Side-chain recognition between a minibinder and a UPF0310 protein

The target is the UPF0310 protein HMPREF9120_02819 from Pseudomonadota, and the binder is a helical miniprotein of 83 residues.

Target sequence: MKYWIGTVSQEHVLRGVAGGFCQVCHGKAAPLNRMKRGDWLLYYSPKIRLDGNEKLQAFTAFGQILDERAYPFQMSETFIPFRRNVAYAQIVRDCPLDIARQHGEWKQYASLLRYGHFEISQDFFNRVTSYMLRQPENASAPNPQQASLF

Starting binder: QPTFEERKQEVLKKLREKHPELAKGFSDEELEVIVSYRLHSAKRAGGYKKLSDEEMVELAVDFMKNLIESGLAKEVISFFKRQ

Predicted complex (target, then binder):
Amino acid sequence: MKYWIGTVSQEHVLRGVAGGFCQVCHGKAAPLNRMKRGDWLLYYSPKIRLDGNEKLQAFTAFGQILDERAYPFQMSETFIPFRRNVAYAQIVRDCPLDIARQHGEWKQYASLLRYGHFEISQDFFNRVTSYMLRQPENASAPNPQQASLF
Amino acid sequence: QPTFEERKQEVLKKLREKHPELAKGFSDEELEVIVSYRLHSAKRAGGYKKLSDEEMVELAVDFMKNLIESGLAKEVISFFKRQ
Repeated sequence: MKYWIGTVSQEHVLRGVAGGFCQVCHGKAAPLNRMKRGDWLLYYSPKIRLDGNEKLQAFTAFGQILDERAYPFQMSETFIPFRRNVAYAQIVRDCPLDIARQHGEWKQYASLLRYGHFEISQDFFNRVTSYMLRQPENASAPNPQQASLF
Repeated sequence: QPTFEERKQEVLKKLREKHPELAKGFSDEELEVIVSYRLHSAKRAGGYKKLSDEEMVELAVDFMKNLIESGLAKEVISFFKRQ
């Protein structure tokens, strides 16, 4: 079982969440075929929209790969990207980049984000997704560790 | 406007009516998790108010087929039950 990051705008991440699929690297099959059934995908979104300038710089979704191989999906007459089927965690919050920067492995992953898809450790995956799964505390101050992240 | 729970129960009812053989492959608890998953997905990604209950049923059916083909249905449903 392996763990992966994909770099995708929030807009396209949410389309995948709605449809139960992932696309990475402009719809290429090869990155998708490196992932096996049961592997986990974590999305980093540098921007809200691919064609906009609004920064997000947060991890916006994660899920488990359900199928064995990438499949072609015709989006238009001339665009047939490849996809994998994914079961996404649905009750999550975004994890800001500043949380991931606390992890000792971040320096090596930061240099890989521009390639759009790469393997990460289980420990890094768990650090980010544990943040994403936590519910905000109503009327409570942040715990001292989260307050120190500023 | 129906509550989330009221809508969930209506979608479950339609799922069992329209796709009874597929629904028999899952327990009642599992079907509730599956429908809840699709409703939460629509709230998060948009379309919750726009998609009909019938469209939600078909989205749930697609997910169920993917779960069956994956062999991971128990693991995935258990994860989402904790949500």

The site centres on a strand and adjoining loops of the target, from Asn85 to Val92. Nearby lie a helix bearing Leu14, Val17 and Ala18 and further hydrophobic side chains, including Trp40, Phe62 and Leu66. The binder meets this surface with its third, fourth and fifth helices. All structures and binding changes described here are computed, not measured. Each trial is compared with the parent, the best design up to that point.

The first trial, Tyr37→Leu/Leu67→Phe, is predicted to bind far more weakly. In the parent, Tyr37 of the third helix hydrogen-bonds to target Gln90 and the Tyr88 backbone, while Leu67 of the fourth rests against target Leu66. Leucine cannot form side-chain hydrogen bonds and phenylalanine needs more room, so either could be responsible. The variant has no reliable placement on the target.

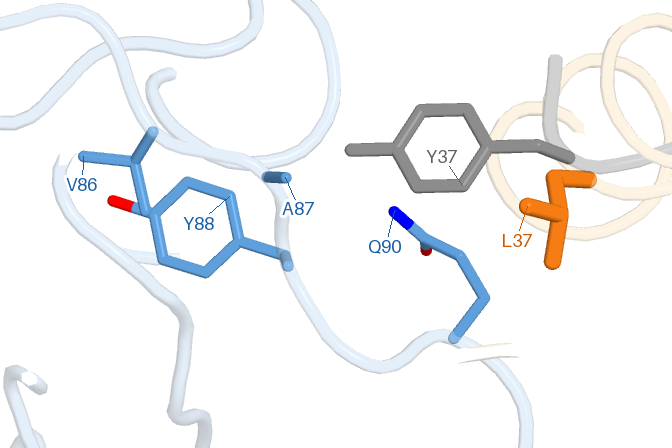
Tyr37→Leu overlaid on the parent pose near target Tyr88 and Gln90, with the old side chain gray, the new one orange and target residues blue. Dashes in these pictures mark polar contacts in a single prediction; a bond that most other predictions lack is treated as absent in the text.

Arg44→Met/Ser70→Ala is also a much poorer predicted binder. Arg44 reaches from the third helix to hydrogen-bond with target Gln90 and the backbone of Thr60 and Ala89, which methionine cannot do. Ser70 touches target Leu66 and bonds to Arg37 through its own backbone, which alanine retains. The arginine thus seems the costlier loss, though no dependable complex emerges to confirm it.

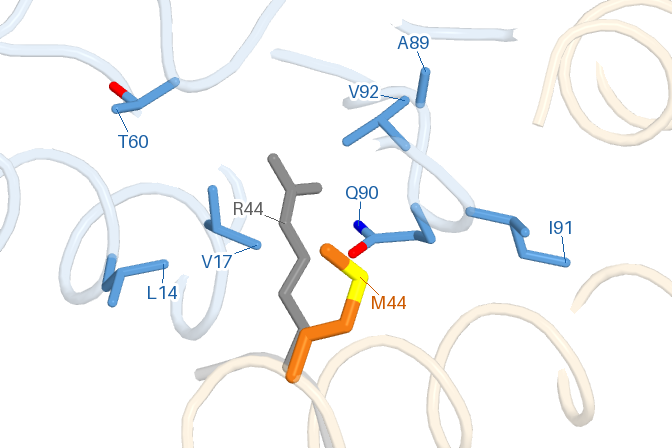
Arg44→Met overlaid on the parent pose near target Thr60, Ala89 and Gln90.

With Ser41→Asn/Arg44→Asn, predicted binding is far weaker, and the binding mode is uncertain. The parent's Ser41, a turn from Arg44, hydrogen-bonds to the backbone of target Val17. Both replacements are polar, but asparagine is larger than serine and probably too short to reach the arginine's partners.

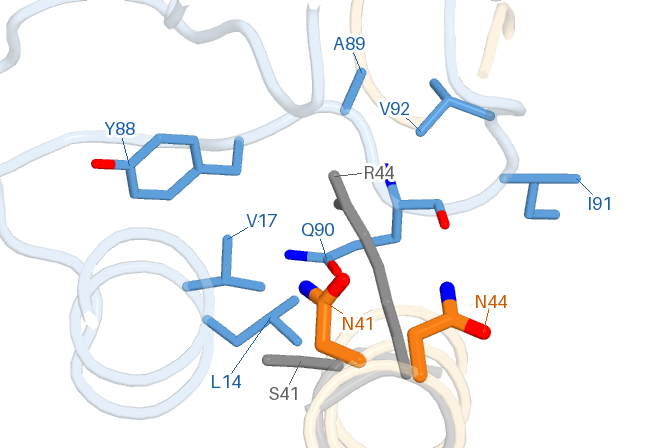
Ser41→Asn/Arg44→Asn overlaid on the parent pose near target Val17, Ala89 and Gln90.

Lys14→Glu leaves predicted binding essentially unchanged. Neither residue at this first-helix position keeps contact with the target, which may explain why a charge reversal is tolerated. Elsewhere, binder Phe79 gains contact with target Leu133, while Ser70 and Leu72 lose interactions with target Arg37. The substitution is not retained.

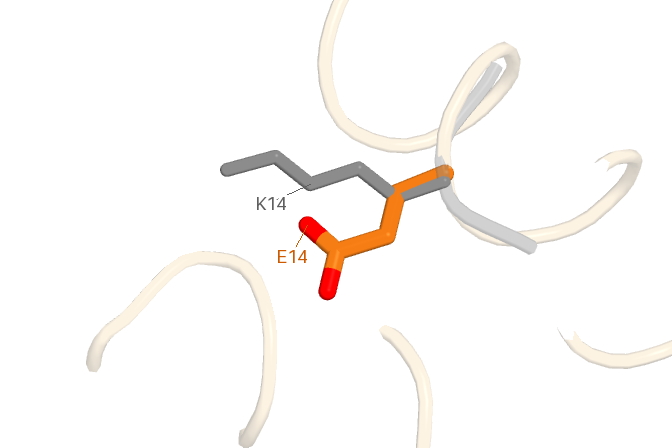
Lys14→Glu, with no target residue near enough to be drawn.

His40→Tyr/Asn66→Ala underperforms in silico. Tyrosine lies against target Gln90 and Ile91 as histidine does. Alanine, in the fourth helix, gives up the hydrogen bond to target Asn85 and only grazes the surface, and binder Tyr37 loses its bond to Gln90. These polar losses plausibly outweigh a new contact between binder Phe79 and target Leu133.

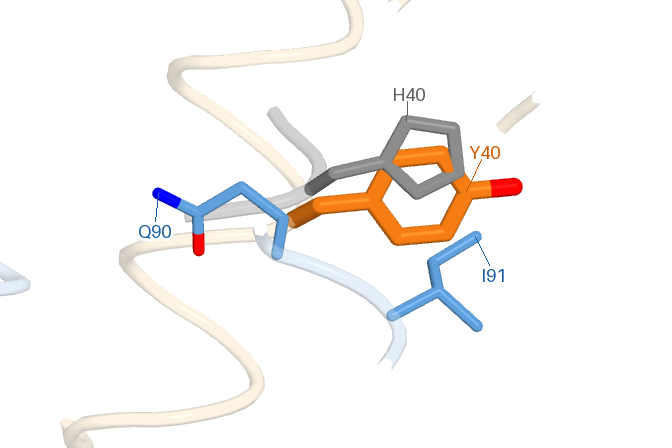
His40→Tyr beside target Gln90 and Ile91.

For Ala45→Glu/Phe63→Val, the predicted effect is strongly negative, and no convincing complex forms. Binder Ala45 sits against target Ala18, and Phe63 covers target Ala87. Glutamate would bring charge to a nonpolar contact, while valine would fill less space than the ring. Their effects cannot be separated here.

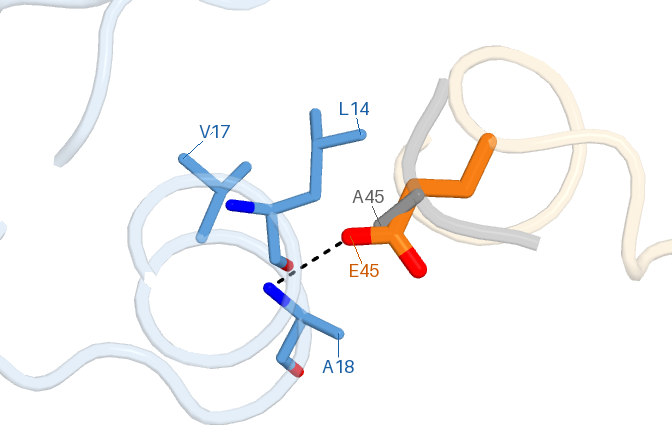
Ala45→Glu beside target Leu14, Val17 and Ala18.

Val76→Trp is predicted to bind much more weakly. The parent's valine, in the fifth helix, fits against target Ala87. The variant cannot be placed with confidence, which suggests that the gap is too narrow for an indole ring.

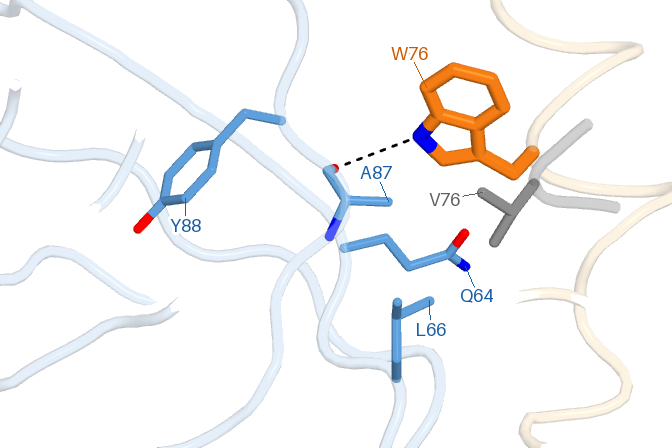
Val76→Trp near target Gln64, Leu66 and Ala87.

Asn66→Glu gives a far poorer predicted binder with an ill-defined interface. The parent's amide both touches and hydrogen-bonds to target Asn85. Glutamate is longer, charged and unable to donate a side-chain hydrogen bond, and any of these differences could spoil the pairing.

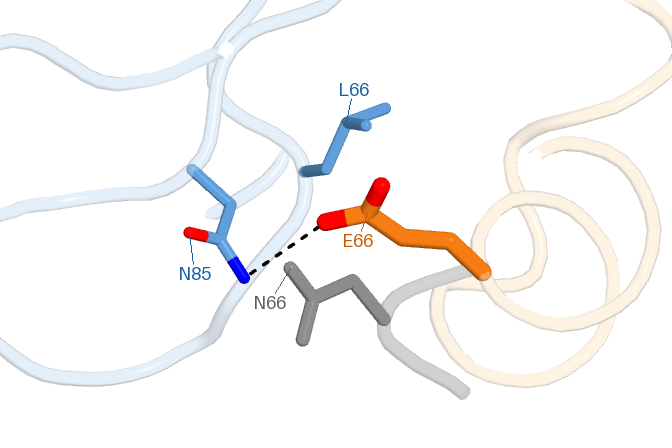
Asn66→Glu beside target Leu66 and Asn85.

Ser41→Tyr/Asn66→Phe underperforms by a wide margin in silico. Aromatic rings replace the compact groups that bond to target Val17 and Asn85. Crowding and lost hydrogen bonds are both plausible causes, but the modelled complex is too uncertain to distinguish them.

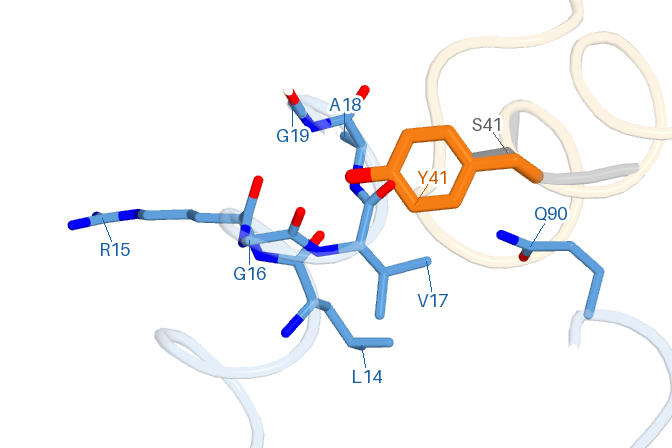
Ser41→Tyr overlaid on the parent pose near target Val17, Ala18 and Gln90.

Gln83→Trp makes predicted binding much weaker. The binder's terminal glutamine lies along target Ile91 and hydrogen-bonds to its backbone. A bulky, rigid indole may be unable to reproduce this arrangement, and the variant finds no well-defined position.

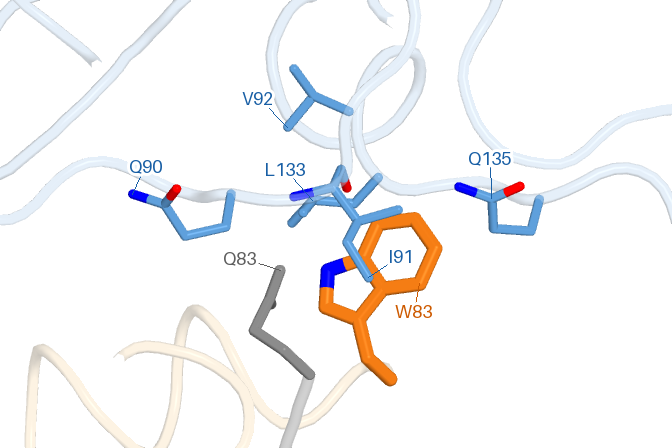
Gln83→Trp near target Ile91, Val92 and Leu133.

The predicted effect of Arg44→Lys is strongly negative, leaving the binder's placement unresolved. Because lysine keeps the positive charge, charge alone appears insufficient. Arginine's longer reach and flat guanidinium group probably allow it to bridge target Thr60, Ala89 and Gln90, a reading that also fits the methionine and asparagine variants.

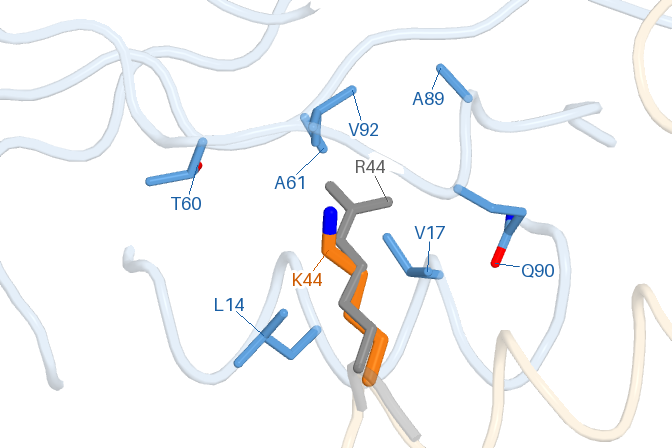
Arg44→Lys near target Thr60, Ala89 and Gln90.

Leu72→Lys/Phe80→Tyr is predicted to bind far more weakly, without a trustworthy interface. In the parent's fifth helix, Leu72 leans on target Arg37, and Phe80 lies over target Ala87, Tyr88 and Ala89. Lysine would bring like charges together, and the tyrosine hydroxyl might be buried without a partner.

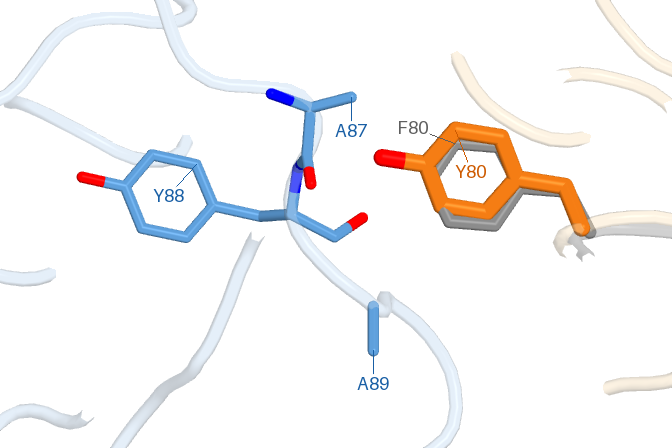
Phe80→Tyr overlaid on the parent pose beside target Ala87, Tyr88 and Ala89.

Ser41→Asn/Gly47→Leu is predicted to bind far more tightly and becomes the parent. Asn41 rests against target Val17 without the serine's hydrogen bond, and Leu47, in a loop, just brushes target Ala18 where glycine has no lasting contact. Binder Phe63 and Gln83 gain contacts with target Leu66 and Leu133, respectively. Meanwhile, binder Tyr37 and Ser70 lose hydrogen bonds to Gln90 and Arg37, and Arg44 no longer lies against Val17. This exchange does not readily explain so large a gain, and neither substitution can be credited alone. It does suggest that the earlier Ser41→Asn/Arg44→Asn variant suffers mainly from losing its arginine.

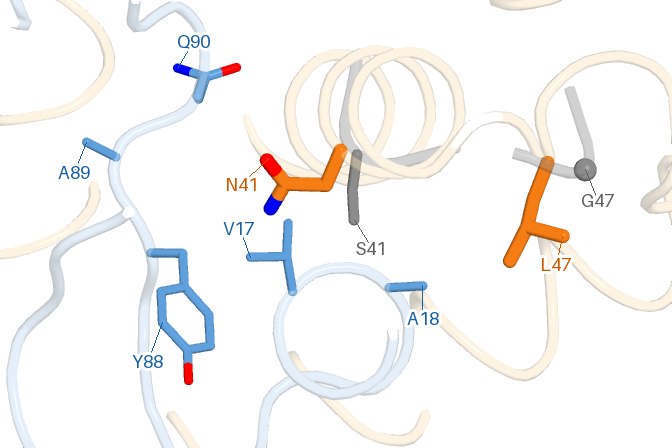
Ser41→Asn/Gly47→Leu near target Val17, Ala18 and Gln90.

Tyr37→Asn greatly outperforms this parent in silico and is carried forward. Like the tyrosine, asparagine hydrogen-bonds to the backbone of target Tyr88, touches Gln90 and bonds to it through its own backbone. It gives up packing against Tyr88 but adds a side-chain hydrogen bond to Gln90. A compact amide, able to donate and accept, seems to suit this polar spot better than a large ring, and it offers bonding that the leucine tried earlier lacks.

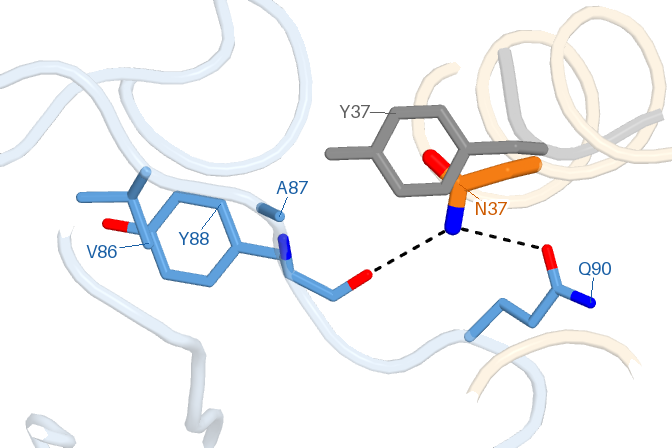
Tyr37→Asn beside target Tyr88 and Gln90.

With Leu59→Phe/Phe80→Pro, predicted binding is much weaker. Either residue at binder position 59 only skims target Ala18. Proline loses the light contacts that Phe80 has with target Ala87, Tyr88 and Gln90, the binder shifts, and its Phe63 parts from target Leu66. Distortion of the fifth helix by proline is a likely, though unproven, cause.

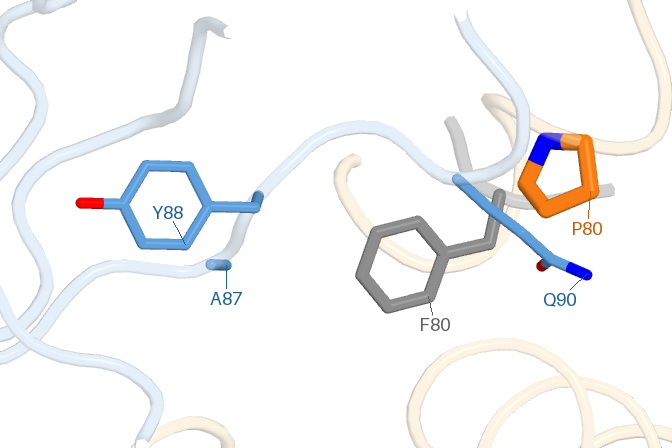
Phe80→Pro near target Ala87, Tyr88 and Gln90.

Asn41→Glu/Arg44→Lys is a far poorer predicted binder and cannot be positioned reliably. In this parent, Asn41 touches target Val17, while Arg44 bonds to the backbone of target Ala89 and lies against Val92. Lysine alone is already damaging in the starting design, so any added cost of a charge beside Val17 remains unknown.

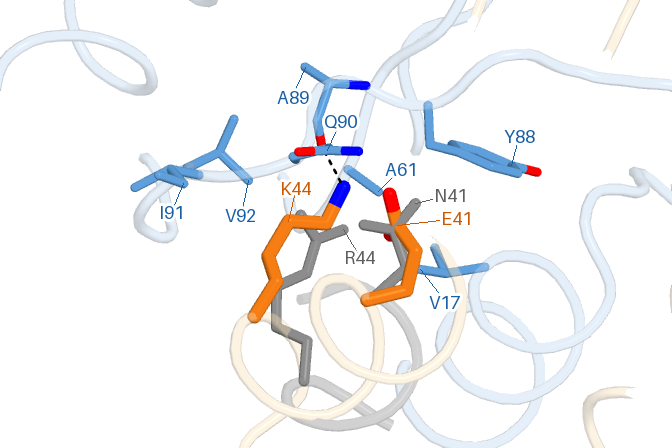
Asn41→Glu/Arg44→Lys near target Val17, Ala89 and Val92.

The best design of the series carries Tyr37→Asn/Ser41→Asn/Gly47→Leu. Its interface is modelled with confidence, and it is predicted to bind far more tightly than the starting binder.

Final binder: QPTFEERKQEVLKKLREKHPELAKGFSDEELEVIVSNRLHNAKRAGLYKKLSDEEMVELAVDFMKNLIESGLAKEVISFFKRQ

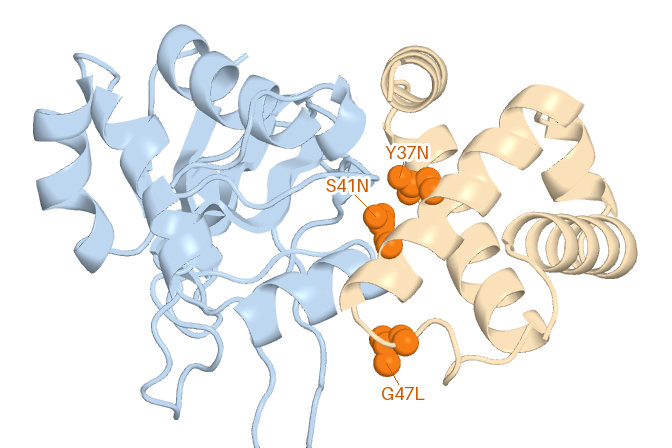
The final complex, with the target pale blue, the binder pale orange and the side chains of Asn37, Asn41 and Leu47 as orange spheres.

For this target, the predictions favor a binder that hydrogen-bonds to the stretch from Asn85 to Val92, including its backbone. Single substitutions support asparagine at binder position 37 for target Tyr88 and Gln90, arginine at 44 for Ala89, asparagine at 66 for Asn85, and glutamine at 83 for the backbone around Gln90 and Ile91. Binder Asn41 and Leu47, facing target Val17 and Ala18, are favored as a pair.

Closely fitted nonpolar side chains complete the modelled interface: binder Phe63 and Leu67 against target Leu66, a compact Val76 against Ala87, and Phe79, itself untested, against Trp40 and Phe62. The predictions disfavor lysine at binder position 44, glutamate at 66 and tryptophan at 76 or 83. On the less certain evidence of paired substitutions, they also discourage an aromatic ring at 41, charge at 45 or 72, and proline at 80.